Substitutions in a helical minibinder against archease

The target was the archaeal protein archease, or possibly one domain of it: MTSTNKPYEFLDHTADVKFRAYGKTLEEAFANAAKALFSVITDINNVKPKYIKRVGVKSTRLRSLLYDFLEELVTLQDTEGFLLHDVESLHIDKDHLHLSAALAGDTYQGQYDIACHIKAVTYSDMEIKKEGNTWVVQVVPDI

The starting design was a 65-residue minibinder: SDEVRRLRAEIRRLMAEIYRLRDEIRNLREAGNPSDEPIIRRLIDENYAVRKQAGPVILALRAAQ

A model of the two together, with the target as the first chain:
Amino acid sequence: MTSTNKPYEFLDHTADVKFRAYGKTLEEAFANAAKALFSVITDINNVKPKYIKRVGVKSTRLRSLLYDFLEELVTLQDTEGFLLHDVESLHIDKDHLHLSAALAGDTYQGQYDIACHIKAVTYSDMEIKKEGNTWVVQVVPDI
Amino acid sequence: SDEVRRLRAEIRRLMAEIYRLRDEIRNLREAGNPSDEPIIRRLIDENYAVRKQAGPVILALRAAQ
């Protein structure tokens, strides 16, 4: 049984990083997946929450919605230098597979320590499931 | 100015390519054909390269405005 007391954790993986993110709701688990993703890139606790970036994605399935959301974040990081501090809000319309989020963070201009870059989000070992009262989201980004 | 106009046009092209490649990768992965894995890898590498190209152009536009 995975722990319900932490928002995310990194798991052993051979060539890439793997994480599980948790939440009492699906929205919370997706928000914590975004935090885990950016924790691969930098120490998000050091990123100052200087402004709110708003994102929206649509997809055709829940797994693709997670993929599109995390890929949008990777795109923002690489093209605009966005670094996440925290997720202010995240809403999922399950009927229309619509996600909107307000992301607190900063723009990288050399002031933060960057540990690595993410090439892609993958479907490899991707899981979205509810275990007991906890939603679990597992992702393997390609580094 | 001509510089701003040129930078905006280049950003539009690069962003369109980023999203086109992302859509193509998603579609191939959802189709699930194992023979597509080398193609998917090439598209991932290309998308990454385009993203790294776009960042400096966007910063240059911000500085020019």

On the target, the site comprised a largely acidic helical face from S64 to E80, strand residues K119 to T122 and D142, and loop residues including H117, I118 and Y123. The binder's first helix lay mainly along the helical face, while its second covered the strands and reached D78 to E80. All structures and binding outcomes here were predicted computationally, and none was measured in an assay.

Round 1 edited the binder's second helix by Y48F, and it was predicted to bind about as strongly as the starting design. Y48 had packed against target H117 and K119, whereas F48 kept only K119. Binder E30 also lost its hydrogen bond to target Y123. The hydroxyl appeared dispensable, but the substitution was not carried forward.

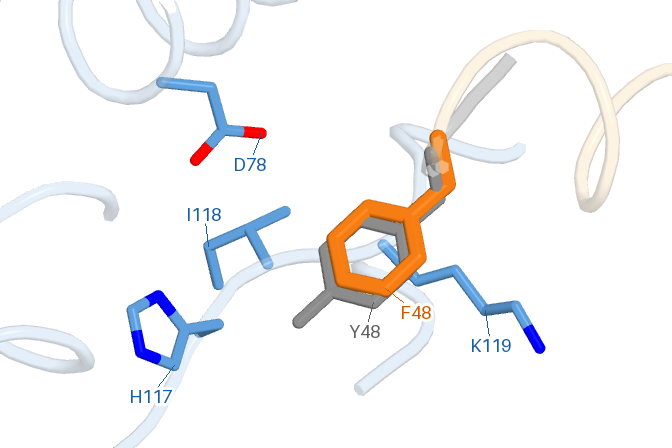
Y48F beside target H117, I118 and K119, with the old side chain gray, the new one orange and target residues blue. Only one of the repeated predictions is pictured each time, with dashes for its possible hydrogen bonds; a bond that most other predictions lack is treated as absent in the text.

Under R26N, in round 2, the modelled interface became weaker. Binder R26, on the first helix, had rested against target Y67 and D68 and formed a salt bridge with D68. The shorter, neutral asparagine kept Y67 and hydrogen-bonded to D68 and Y123, while binder E30 shifted from target S64 and Y123 to T60. The new bonds apparently could not replace the charge pair.

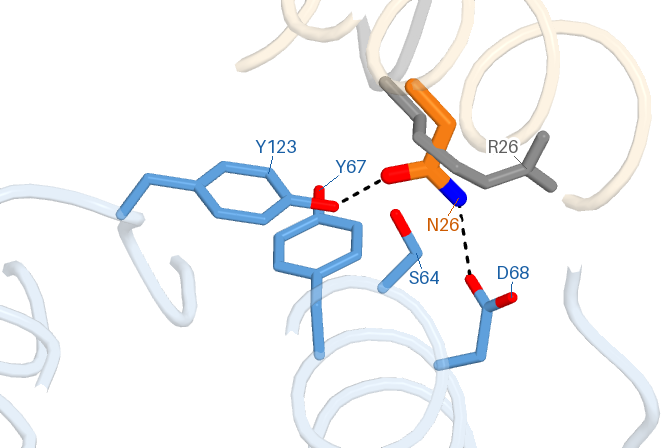
R26N with target S64, Y67, D68 and Y123.

Given E30S in round 3, the model expected diminished binding. At the end of the binder's first helix, E30 had hydrogen-bonded to target S64 and Y123. Serine, probably too short to reach them, made no lasting contact. Binder R29 gained a hydrogen bond to target Y67, but R26 stopped packing against Y67 and D68.

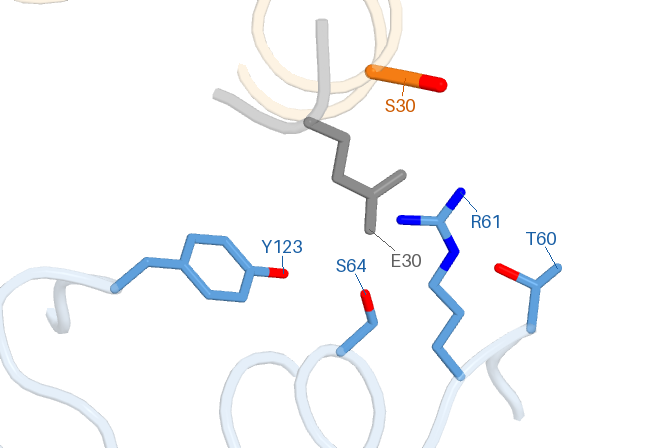
E30S with target T60, R61, S64 and Y123.

Once R22V was introduced in round 4, the predicted interaction weakened sharply. From the first helix, binder R22 had lain against target E71, formed a salt bridge with E72 and hydrogen-bonded to T75. The variant could not be placed reliably on the target. A short, nonpolar valine offers these acidic and polar residues neither charge nor hydrogen bonds, which may explain the loss.

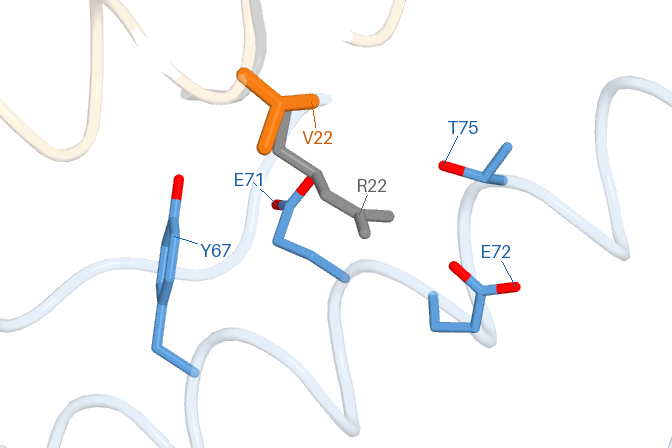
R22V laid onto the earlier design's pose, with target Y67, E71, E72 and T75.

Round 5's variant, I25F, was predicted to lower affinity. Binder I25, also on the first helix, had only grazed target Y67. The larger phenylalanine packed against E71, and binder R29 gained a hydrogen bond to the target's V121 backbone, but binder R51 lost its packing on T75. The ring may have been too bulky for this space.

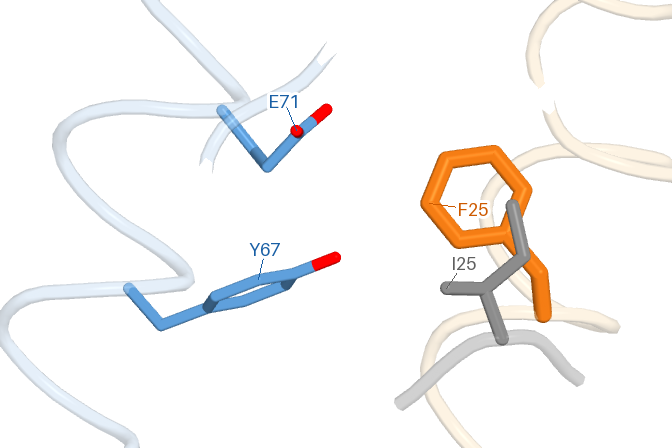
I25F with target Y67 and E71.

With R51N in round 6, the binder was predicted to bind far less strongly. R51, on its second helix, had packed against target T75 and D78, paired with the charge of D78 and hydrogen-bonded to the backbone of I118 and K119. The variant had no dependable bound structure. Asparagine probably lacked the reach and charge to tie these parts of the target together.

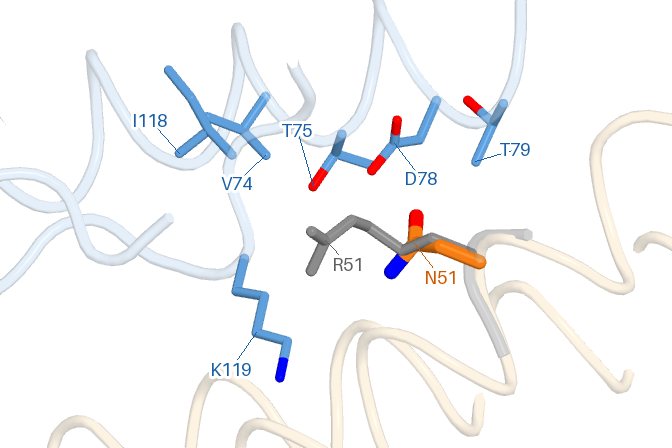
R51N laid onto the earlier design's pose, with target T75, D78, I118 and K119.

Under R62H, in round 7, the computed interface became weaker. Near the binder's C-terminus, R62 had formed a salt bridge with target E80. Histidine, shorter and mostly uncharged at neutral pH, held no persistent contact, suggesting that even this peripheral charge pair contributed.

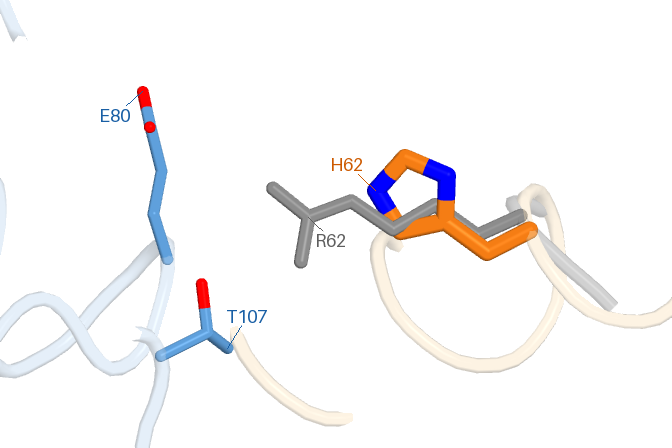
R62H with target E80 and T107.

Given E30L in round 8, expected binding was diminished. Leucine could not make the glutamate's hydrogen bonds to target S64 and Y123, and it found no stable packing instead. As with serine, binder R29 bonded to target Y67 while R26 lost its packing there. Greater size without a polar tip was apparently no remedy.

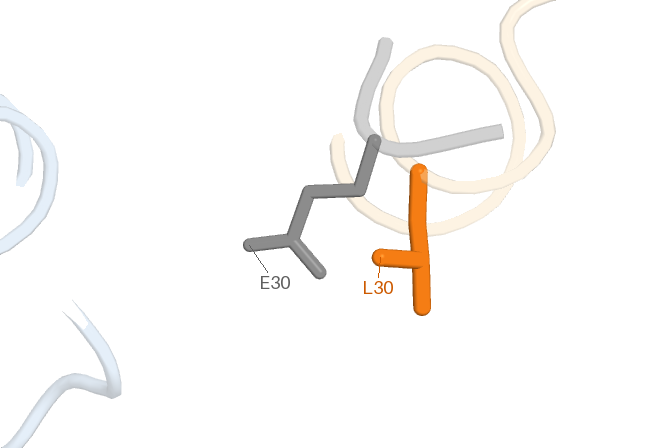
E30L with the old binder laid onto the new pose and no target residue close enough to draw.

Once R26Y was introduced in round 9, the modelled interaction weakened. The tyrosine hydrogen-bonded to target T60 and R61 and packed against S64 and Y123, abandoning Y67 and the D68 salt bridge. Binder E30 gained a salt bridge with target R61 but lost its bond to Y123. Together with R26N, this suggested that new neutral contacts were a poor exchange for a positive charge beside D68.

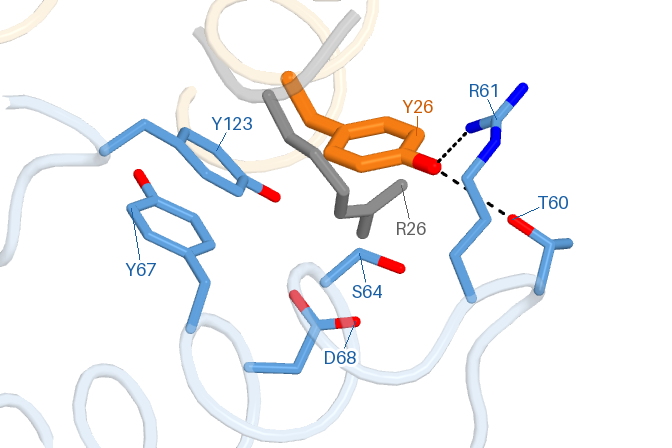
R26Y with target T60, R61, S64, Y67, D68 and Y123.

In round 10, variant P56R was predicted to enhance affinity greatly. Neither proline nor arginine at this position in the binder's second helix made a sustained target contact, so direct contacts did not explain the gain. Proline lacks the backbone NH that a helix uses for hydrogen bonding, and removing it may have steadied the helix carrying R51 and I58. The added positive charge might also have suited the acidic site. The P56R design became the parent sequence.

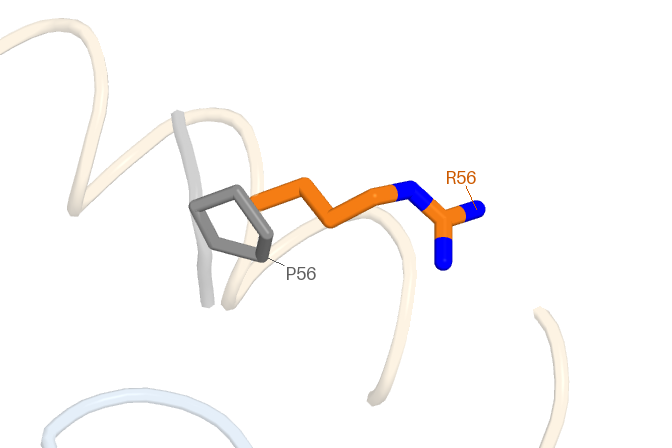
P56R, with no target residue close enough to draw.

Edited by E30G in round 11, the binder was predicted to bind far less strongly than the new parent sequence, in which E30 hydrogen-bonded to target S64. Glycine lost that bond, and binder R26 no longer packed against target Y67 and D68. Its flexibility may also have loosened the end of the helix.

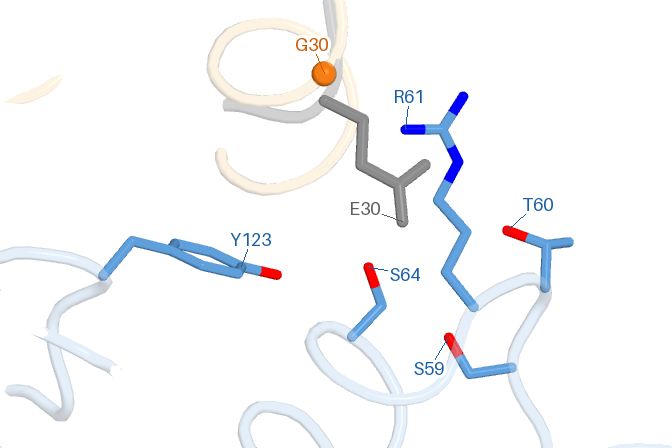
E30G with target S59, T60, R61, S64 and Y123.

Under E30Q, in round 12, the predicted interface became much weaker. Glutamine kept the hydrogen bond to target S64, so the contacts did not account for the drop. Because it closely matches glutamate in size, the negative charge may have been what mattered, perhaps through attraction to nearby target R61 or the binder's own arginines.

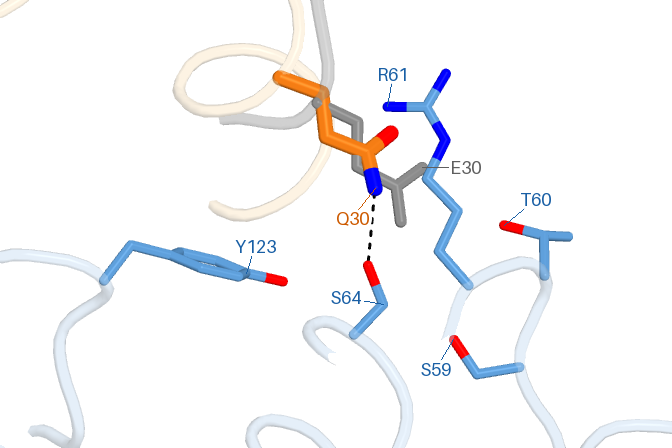
E30Q with target S59, T60, R61, S64 and Y123.

Given I25F in round 13, now alongside P56R, the model expected greatly diminished binding. Where isoleucine had brushed target Y67, the ring this time settled against A120. Binder R22 lost its packing on target Y67, and R26 its packing on S64. In both backgrounds, the extra bulk seemed to disturb the arginines' fit.

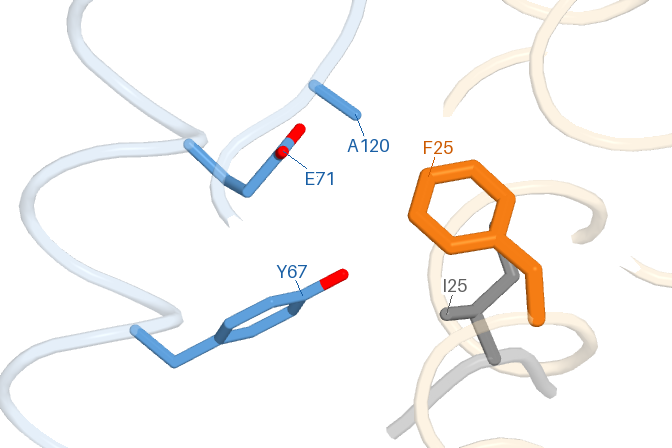
I25F with target Y67, E71 and A120.

Once R51L was introduced in round 14, the computed interaction weakened severely, and no trustworthy binding arrangement emerged. Leucine could supply neither the salt bridge to target D78 nor the hydrogen bonds to the I118 and K119 backbone. With polar and nonpolar replacements faring alike, the position appeared to need arginine's length and charged tip.

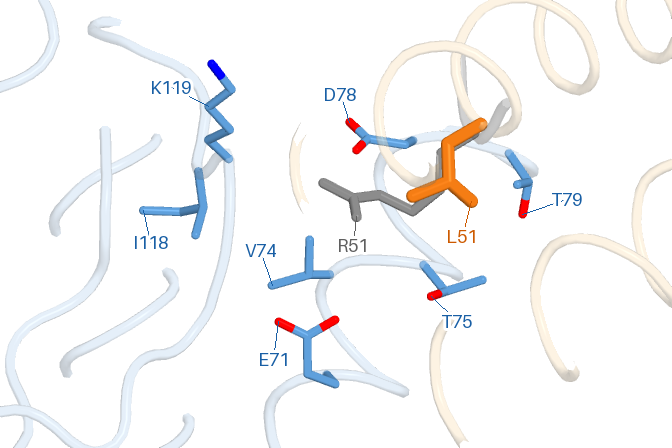
R51L laid onto the earlier design's pose, with target T75, D78, I118 and K119.

Round 15's variant, I44L, was predicted to lower affinity substantially. From the binder's second helix, I44 had packed against target K119 and A120, but leucine kept only A120. Binder R51 gained a salt bridge with target E71, while R26 lost its packing on Y67 and D68. The two side chains are isomers, so the fit against the strand probably depended on where the chain branched.

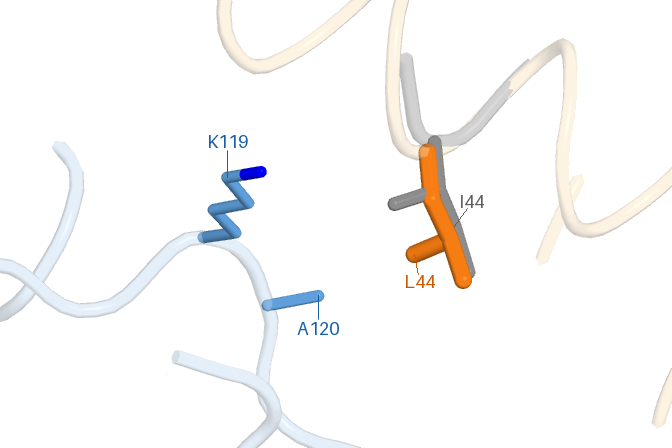
I44L with target K119 and A120.

With M15T in round 16, the binder was predicted to bind much less strongly. M15, on its first helix, had rested on target T79, and the shorter threonine made no steady contact. Binder A54 packed there instead, but R22 and R26 lost packing along target S64, Y67 and D68. Methionine's reach may have helped seat the whole helix, and threonine is also a poorer helix former.

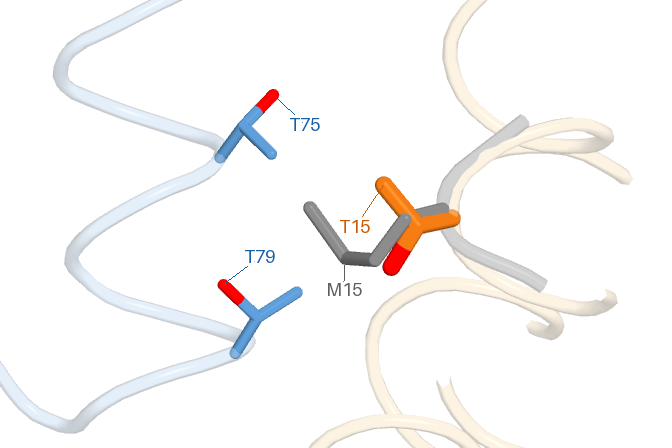
M15T with target T75 and T79.

Under R29Q, in round 17, the modelled interface became stronger. Near the end of the binder's first helix, R29 had simply packed against target Y123. Glutamine kept that packing and added a hydrogen bond to the Y123 backbone, which its shorter side chain and neutral amide seemed better placed to make. The P56R/R29Q design became the parent sequence.

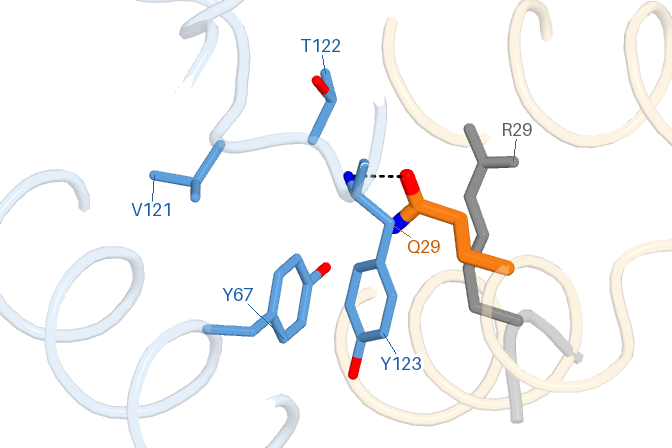
R29Q with target Y67, V121, T122 and Y123.

Given I25V in round 18, the model expected essentially unaltered binding. Like isoleucine, valine only skimmed target Y67, so trimming this side chain apparently cost little, unlike enlarging it. The substitution was not kept.

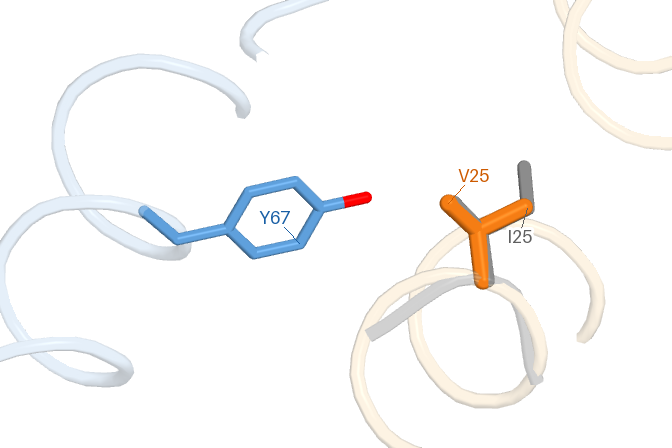
I25V with target Y67.

The best design overall carried P56R/R29Q, had a confidently modelled interface and was predicted to bind far better than the starting design: SDEVRRLRAEIRRLMAEIYRLRDEIRNLQEAGNPSDEPIIRRLIDENYAVRKQAGRVILALRAAQ

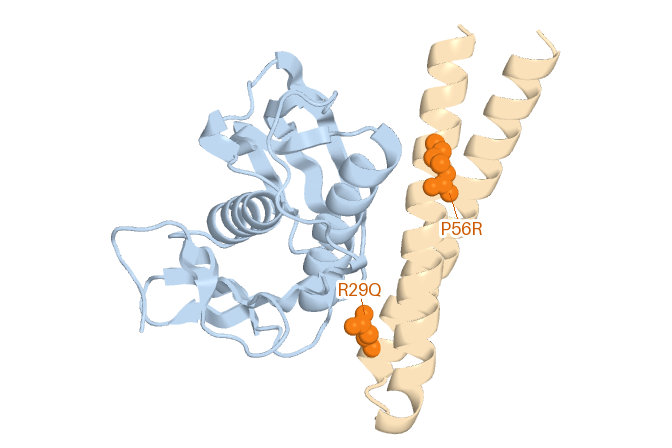
The whole final complex, with the target pale blue, the binder pale orange and the side chains of P56R/R29Q as orange spheres.

Against this target, the predictions favored long, positive side chains facing the acidic helix: binder R22 at E71 and E72, R26 at D68, and R51 between D78 and the I118 and K119 backbone. Replacing R22 or R51 was especially costly. Binder R62 was preferred to histidine, although its salt bridge to target E80 was absent from the final model. Near target S64 and Y123, the predictions favored glutamine at binder position 29 and glutamate at 30, where every neutral replacement did worse.

They also favored closely fitted nonpolar side chains on the binder: M15 on target T79, I44 on K119 and A120, either tyrosine or phenylalanine at 48, and isoleucine or valine at 25. Binder Y19, R41, D45 and I58 contacted target E72, D142, K119 and T79, respectively, but were never varied. The choices to avoid were neutral residues in place of the arginines facing acids, a bulky ring at 25, leucine at 44, threonine at 15, and proline at 56, where arginine gave the largest predicted gain without steadily touching the target.